Engineer: How does a nanobody cover a largely helical surface where oily side chains lie among charged ones, without stranding a charge away from water? The target is a polymerase beta nucleotidyltransferase domain-containing protein from the Bacteroidota/Chlorobiota group.

Its sequence is: MDKIINIAINQYISLIKHSHKGIEKVILFGSYAKNNERQDSDIDIALIFDKLNENDKFDMQVQLMMLASKVDTRIEPHPFSKADYNSNTPFINEIKKTGIEIIA

The starting nanobody is: QWQLVESGGGLVQAGGSLRLSCTASGFTFDFNGMGWYRQTAGNEREWVAFILLSGFTRYADSVEGRFTISRDNAKNTVYLQMNSLKPEDTAVYYCAAVQISADSFTAYRYWGQGTPVTVSS

Modelled complex:
Amino acid sequence: MDKIINIAINQYISLIKHSHKGIEKVILFGSYAKNNERQDSDIDIALIFDKLNENDKFDMQVQLMMLASKVDTRIEPHPFSKADYNSNTPFINEIKKTGIEIIA
Amino acid sequence: QWQLVESGGGLVQAGGSLRLSCTASGFTFDFNGMGWYRQTAGNEREWVAFILLSGFTRYADSVEGRFTISRDNAKNTVYLQMNSLKPEDTAVYYCAAVQISADSFTAYRYWGQGTPVTVSS
């Protein structure tokens, strides 16, 4: 993984941890995780929260996107609850199979 | 002062379609995000869909594939196209807007007054 991308991801994780509690896992997925990214591809990051109600996902998504714009506009956050992450949807299964957990 | 005004609700048979509108009136239409919630009697409002200023959209699992959210900035309006309606979609639908404070990054959520939707079997 590119050093510049790693720096951006770690800056973002630091920023969101100051703003939010209960982030259990951070997972890079999508083109950057599969090494098939294009110039200006989105940096897809799954954020697994200990608690995240469906009713809070709208506010959370807006906050996470605004914080991403302060670091690197390619960052695309995807908030999930633990229940979401334990589901068997094709999207979650792909994240589990191909995603790279980021230790920050 | 500003307000969010919903319209387009009504009675429809199962399998039918409705298009809800939410028009922002007043000073500003550049909320960071706008979306829809719904509420049945005795229950909490549940999130349905949102659209960000960038055009990014998300949907609750129960409506994905059947509902489409869109926006028309020239009319200061956000739409919810509801297709293949089911009796369980019966609810009061509320428009919501979210603005993020530039100073504190606090999210402020604002509500419309609601538009009732009834889906009969």
């Amino acid at each position: 993984m590119d050093k510049i991308i790693n720096i951006a991801i770690n800056q973002y994780i630091s920023l969101i941890k100051h703003s939010h509690k209960g982030i259990e896992k951070v997972i890079l997925f999508g083109s950057y995780a599969k090494n098939n990214e294009r110039q200006d591809s989105d940096i897809d990051i799954a954020l697994i929260f200990d608690k995240l109600n469906e009713n809070d996902k709208f506010d959370m998504q807006v906050q996470l996107m605004m914080l991403a714009s302060k670091v690197d506009t390619r960052i695309e956050p995807h908030p999930f609850s633990k229940a979401d992450y334990n589901s068997n949807t094709p999207f979650i299964n792909e994240i589990k199979k191909t995603g790279i957990e980021i230790i920050a | 002062q500003w307000q969010l005004v919903e319209s387009g609700g009504g009675l429809v048979q199962a399998g039918g379609s409705l298009r809800l509108s939410c028009t922002a009136s007043g000073f500003t239409f550049d909320f960071n995000g706008m979306g829809w919630y719904r509420q049945t009697a005795g229950n909490e409002r549940e999130w349905v869909a949102f659209i960000l200023l960038s055009g990014f959209t998300r949907y609750a699992d129960s409506v994905e594939g059947r509902f489409t959210i869109s926006r028309d900035n020239a009319k200061n309006t956000v739409y919810l196209q509801m297709n293949s309606l089911k009796p369980e979609d019966t609810a009061v639908y509320y428009c919501a807007a979210v603005q993020i404070s530039a100073d504190s990054f606090t999210a402020y959520r604002y509500w419309g007054q609601g538009t009732p939707v009834t889906v009969s079997s």

Analyst: The structures, and every verdict on whether binding rises, falls or holds, are computed rather than measured. Numbering runs sequentially along each chain, with no antibody scheme. Each trial is compared with the template, the best design so far.

Engineer: True or false: mutating binder Arg58 to Phe, in the CDR2 loop, would beat the starting template.

Analyst: False, it is predicted to underperform. Neither design has a reliable placement on the target, so contacts cannot explain the loss.

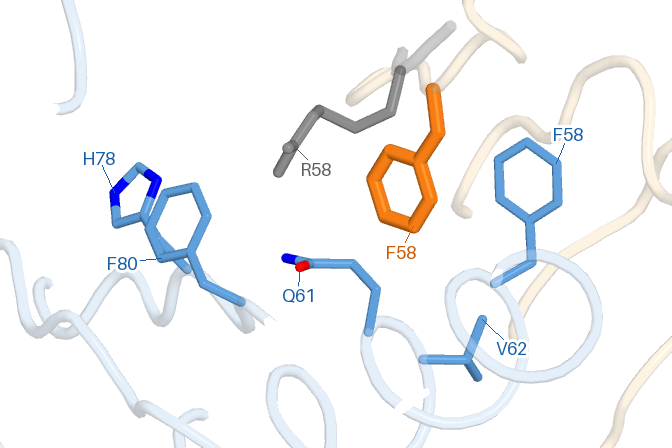
Binder Arg58 (gray) to Phe (orange), with target Phe58, Gln61, His78 and Phe80 in blue. Each close-up shows one of several predicted models, with close polar atoms joined by dashes; only those that persist from model to model count as bonds in the text.

Engineer: Does Phe56 to Asn, also in CDR2, help or hurt?

Analyst: It hurts predicted binding. An aromatic ring gives way to a small polar amide, but neither version docks clearly enough to identify its partners.

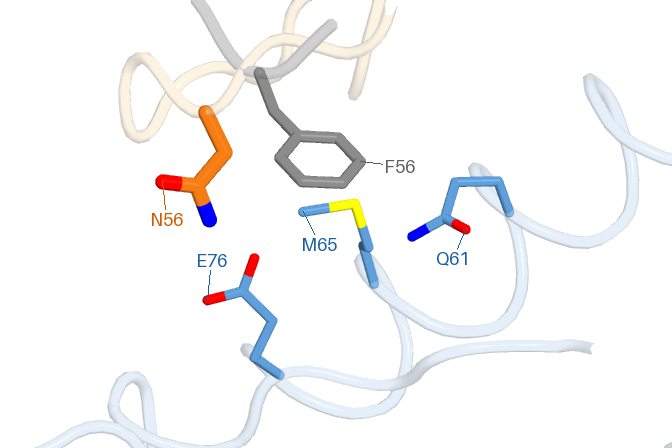
Binder Phe56 to Asn, with target Gln61, Met65 and Glu76.

Engineer: With Phe56 to Leu instead, would you call the binder stronger or weaker?

Analyst: Neither; it is predicted to be comparable, and the template stays. Since Leu is tolerated and Asn is not, this position may prefer a hydrophobic side chain, though the placement remains uncertain.

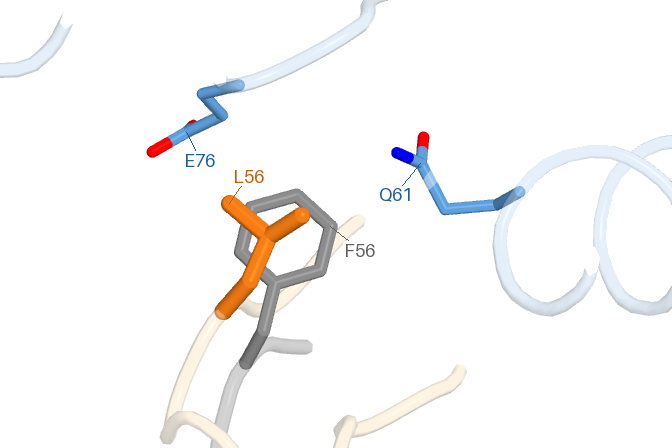
Binder Phe56 to Leu, with target Gln61 and Glu76.

Engineer: Hypothetically, would Leu52 to Phe in CDR2 make binding worse or better?

Analyst: Worse, by prediction. The ring is bulkier and less adaptable than Leu, but without a dependable pose I cannot point to a clash.

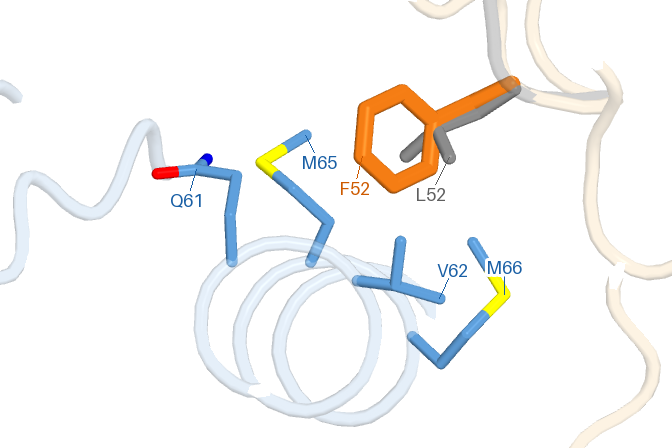
Binder Leu52 to Phe, the old binder overlaid on the new pose, with target Gln61, Val62, Met65 and Met66.

Engineer: True or false: binder Arg58 to Val would outperform the template.

Analyst: False, it is expected to fall short. The contacts are still unresolved, but two hydrophobic replacements of different sizes both lose, which suggests that Arg's charge or reach is useful.

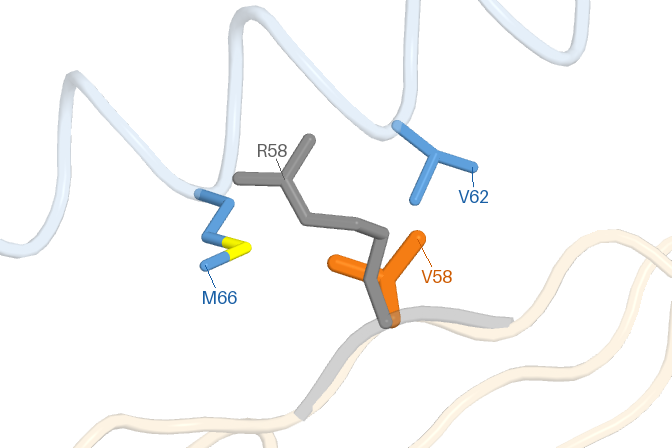
Binder Arg58 to Val, the old binder overlaid on the new pose, with target Val62 and Met66.

Engineer: Does Phe50 to Ile in CDR2 help or hurt?

Analyst: It hurts in the model. Ile is also hydrophobic, so the ring's size or flatness may matter, though no trustworthy pose confirms that.

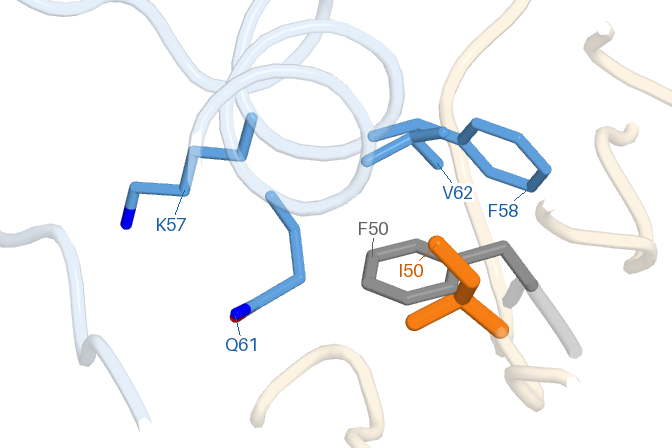
Binder Phe50 to Ile, with target Lys57, Phe58, Gln61 and Val62.

Engineer: Would Gly35 to Tyr in CDR1 give a stronger or weaker binder?

Analyst: Weaker, as computed. There may be no room for a large ring where there was no side chain, but the docking is too uncertain to tell. The starting design remains the template.

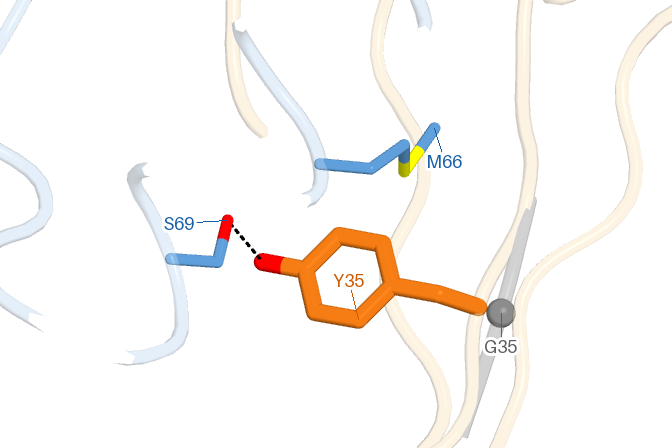
Binder Gly35 to Tyr, the old binder overlaid on the new pose, with target Met66 and Ser69.

Engineer: Would Ile100 to Val in CDR3 make binding worse or better?

Analyst: Better, the prediction says, and it becomes the template. The Ile design has no settled placement, whereas Val100 rests against target Val62, Gln63 and Met66. Val keeps the branched hydrophobic shape with one carbon fewer, which may fit this largely nonpolar stretch of helix more easily.

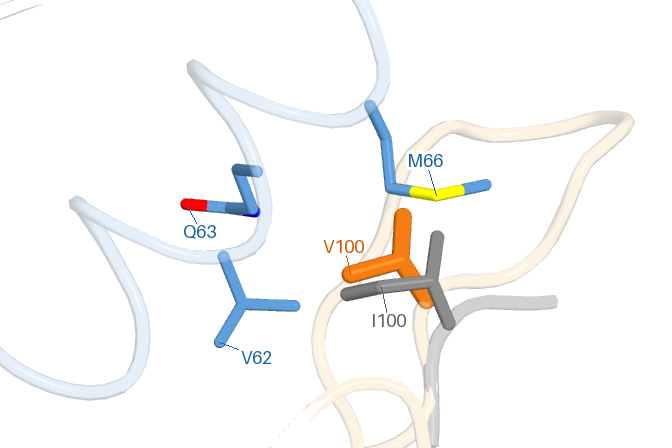
Binder Ile100 to Val, with target Val62, Gln63 and Met66.

Engineer: True or false: Ala96 to Trp, at the base of CDR3, would beat this new template.

Analyst: False, it is predicted to do worse. Ala96 only grazes target Phe58, and with Trp the complex loses its clear pose. The large indole may crowd either the interface or the nanobody itself.

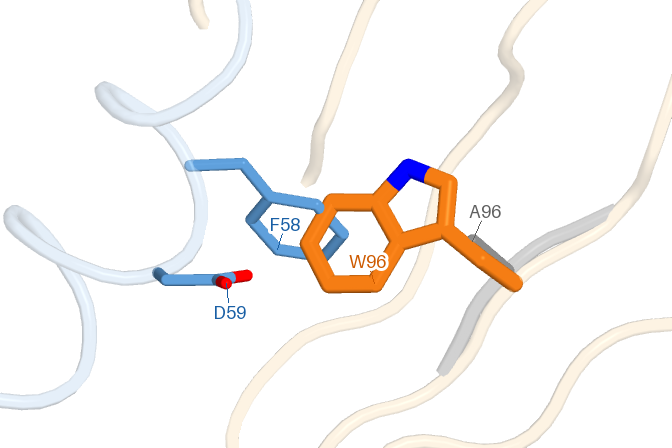
Binder Ala96 to Trp, the variant overlaid on the earlier pose, with target Phe58 and Asp59.

Engineer: Does Ser54 to Thr in CDR2 help or hurt?

Analyst: Neither, in the model, so Ser stays. Both residues just brush target Met65, and the added methyl seems to find little to do.

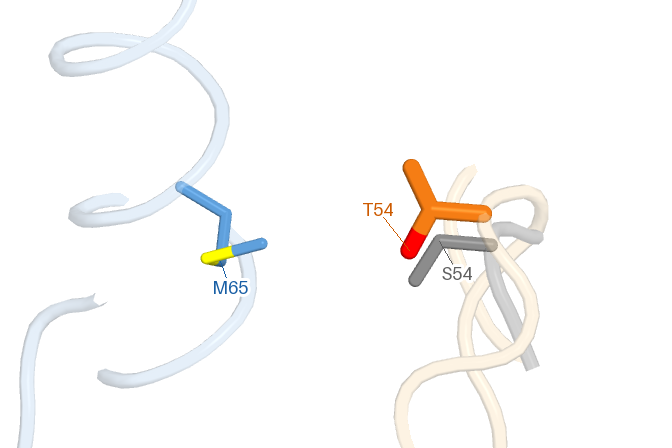
Binder Ser54 to Thr, with target Met65.

Engineer: With Phe105 to Tyr in CDR3, is the binder stronger or weaker?

Analyst: Neither; predicted binding is comparable, and Phe stays. Both rings lie against target Met66 and Leu67, with a backbone hydrogen bond to target Gln63. Tyr adds packing and a hydrogen bond with target Lys70, but that bond may merely replace one with water.

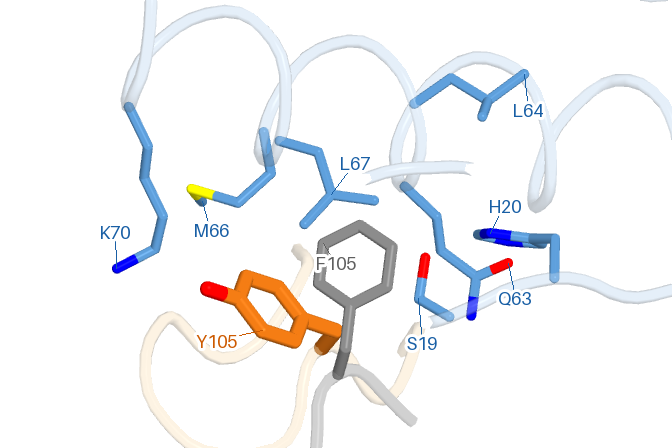
Binder Phe105 to Tyr, with target Gln63, Met66, Leu67 and Lys70.

Engineer: Hypothetically, would Ala107 to Pro in CDR3 make binding worse or better?

Analyst: Better, as modelled, so Pro107 joins Val100 in the template. Like Ala, it sits against target Asp59 and Gln63, while binder Val98 gains contact with that same Asp59. Proline restricts the backbone, so it may hold the loop in a shape that suits the helix.

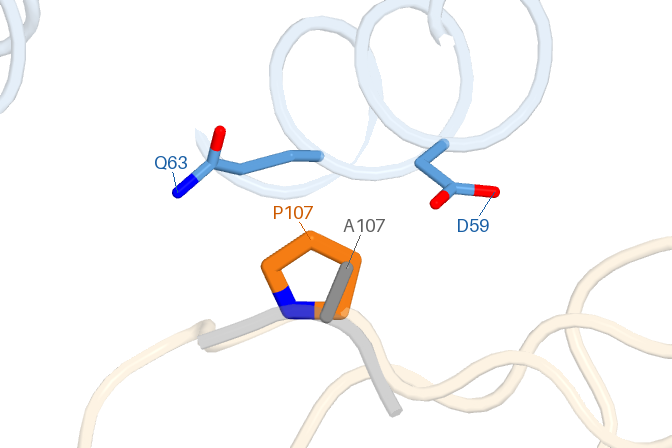
Binder Ala107 to Pro, with target Asp59 and Gln63.

Engineer: True or false: with that proline nearby, binder Phe105 to Tyr would outperform the template.

Analyst: False, the two are predicted to tie. Phe now already reaches target Lys70, alongside Met66 and Leu67. Tyr keeps those contacts and again adds a hydrogen bond to the lysine, with no evident benefit.

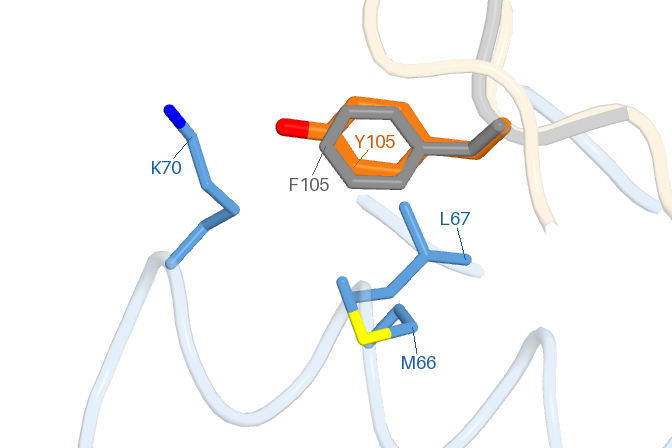
Binder Phe105 to Tyr, with target Met66, Leu67 and Lys70.

Engineer: And does binder Ser54 to Thr help or hurt on this template?

Analyst: Neither, by prediction. Ser has no consistent target contact here, and Thr only skims target Met65, apparently too lightly to matter. The template is unchanged.

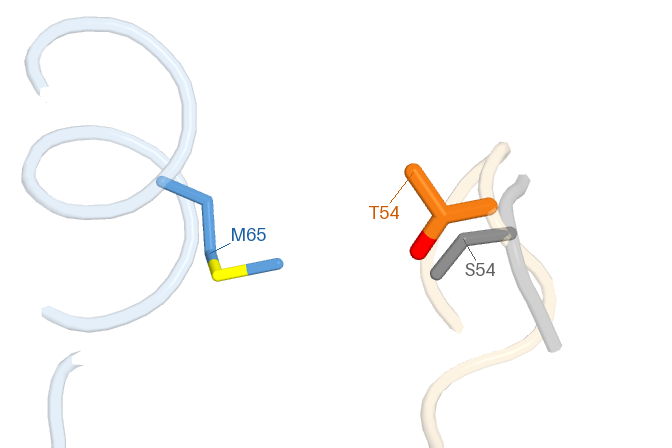
Binder Ser54 to Thr, with target Met65.

Engineer: Would you call the result of binder Phe105 to Gly stronger or weaker?

Analyst: Weaker, in the prediction. The backbone hydrogen bond to target Gln63 survives, but packing against target Met66, Leu67 and Lys70 disappears. Binder Val98 also parts from target Asp59, and binder Arg109 loses its hydrogen bond to the backbone of target Asn55. A ring, whether Phe or Tyr, probably both covers the helix and steadies the loop.

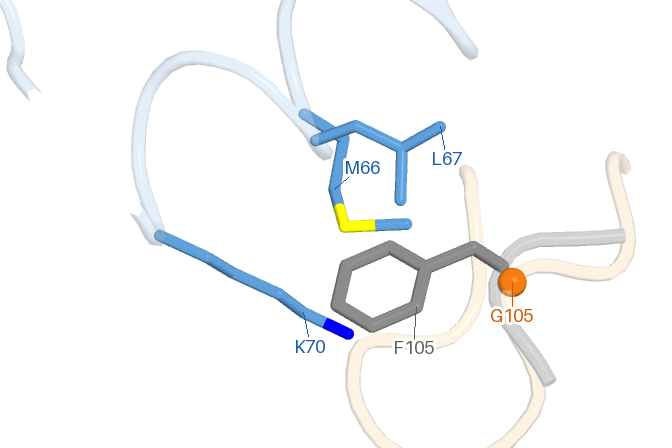
Binder Phe105 to Gly, with target Met66, Leu67 and Lys70.

Engineer: Would Phe50 to Arg in CDR2 make binding worse or better?

Analyst: Far worse, as computed. Phe50 lies against target Phe58 and Gln61, whereas the Arg variant has no reliable placement. Burying a charge against that target ring is probably costly, and the earlier loss with Ile suggests that hydrophobicity alone is not enough either.

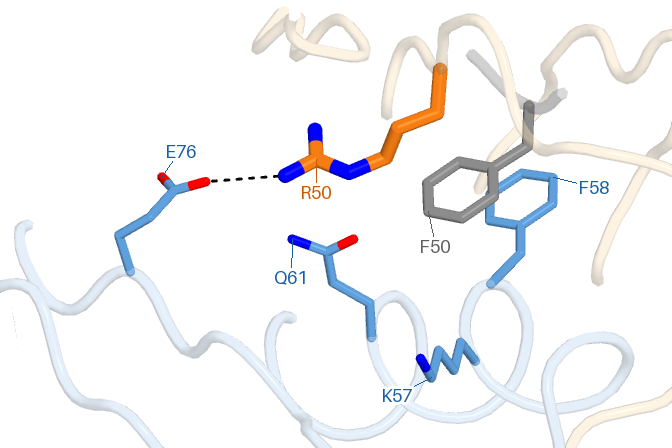
Binder Phe50 to Arg, with target Lys57, Phe58, Gln61 and Glu76.

Engineer: True or false: Gly33 to Ala in CDR1 would outperform the template.

Analyst: True, by a large predicted margin, and Ala33 is carried forward. Gly hardly reaches target Phe58, while Ala presses against it. The pose also shifts: binder Trp47 gains packing with target Lys57 and Phe58, and binder Leu52 with target Gln61. In exchange, binder Asn32 leaves target Val62, binder Phe56 leaves target Gln61, and binder Tyr37 loses its hydrogen bond to the backbone of target Asn55. The methyl may fill a small gap and favor a snugger seat around the target's ring.

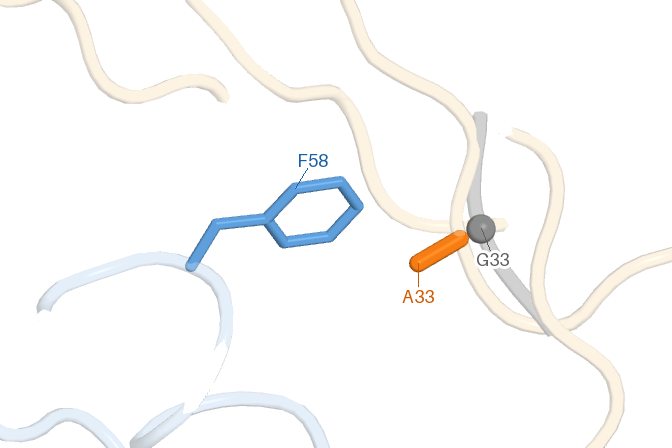
Binder Gly33 to Ala, the old binder overlaid on the new pose, with target Phe58.

Engineer: Does Ala102 to Gly in CDR3 help or hurt?

Analyst: Neither is predicted, so Ala stays. Its backbone hydrogen bond switches from target Lys70 to target Ser69. A contact made through the backbone plausibly has little need of the methyl.

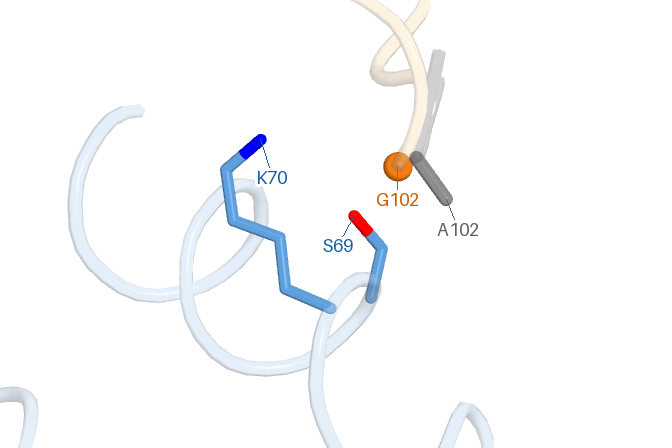
Binder Ala102 to Gly, with target Ser69 and Lys70.

Engineer: With Ser101 to Ile in CDR3, would the binder be stronger or weaker?

Analyst: Neither; expected binding is much as before, and Ser stays. Ser grazes target Ser69 and Lys70, and Ile only the former, so the extra hydrophobic bulk seems to go unused. Binder Pro107 loses contact with target Met66 without a clear net cost.

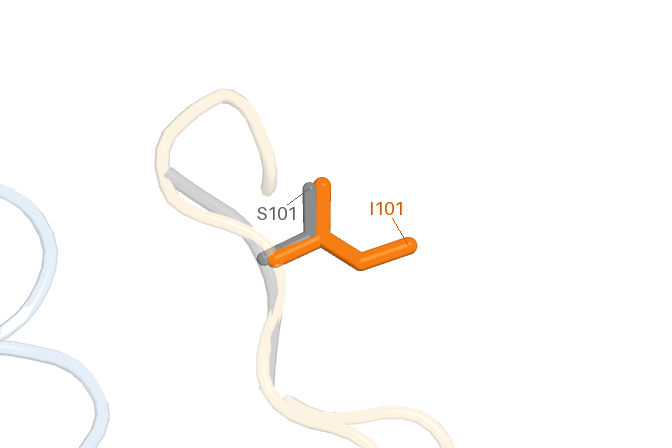
Binder Ser101 to Ile, with no target residue near enough to be drawn.

Engineer: Which design comes out best overall?

Analyst: The one combining Ile100 to Val, Ala107 to Pro and Gly33 to Ala. It is predicted to bind far better than the start, and its interface is modelled with confidence.

Its sequence is: QWQLVESGGGLVQAGGSLRLSCTASGFTFDFNAMGWYRQTAGNEREWVAFILLSGFTRYADSVEGRFTISRDNAKNTVYLQMNSLKPEDTAVYYCAAVQVSADSFTPYRYWGQGTPVTVSS

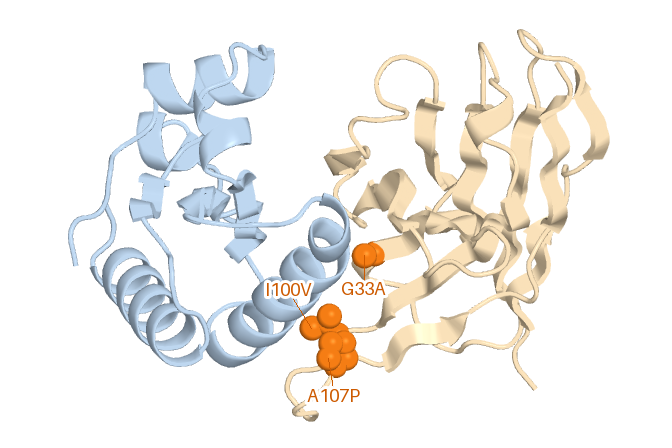
The whole final complex, with the target pale blue, the binder pale orange and its changed side chains Ala33, Val100 and Pro107 as orange spheres.

Engineer: So what does this target want from a binder?

Analyst: The predictions favor a closely fitted hydrophobic center. Target Phe58 is surrounded by a small Ala at binder position 33 and the aromatic binder residues Tyr37, Trp47 and Phe50. Further along the helix, target Val62, Met65 and Met66 are covered by binder Leu52, Val98, Val100 and Pro107, with compact Val preferred at 100 and rigid Pro at 107.

Around that center, the model pairs polar groups. Binder Arg58 forms a salt bridge with target Asp84 and a hydrogen bond to the backbone of target Pro79, despite lying near the like charge of target Lys57. Binder Arg109 pairs with target Asp59, and binder Ser54 hydrogen-bonds to target Glu76. Binder Phe56 adds packing against target His78 and Phe91. Several of these positions, including binder 37, 47, 98 and 109, are untested by mutation.

The predictions argue against extra bulk at binder 35, 52 and 96, Ile or especially Arg at 50, Asn at 56, and hydrophobic replacements at 58. They prefer a ring to Gly at 105, although that residue is not among the final contacts. All of those comparisons precede the pose shift, so they apply less certainly afterward. Overall, they favor keeping the aromatic center and its charged rim, and refining the fit by a carbon or two at a time.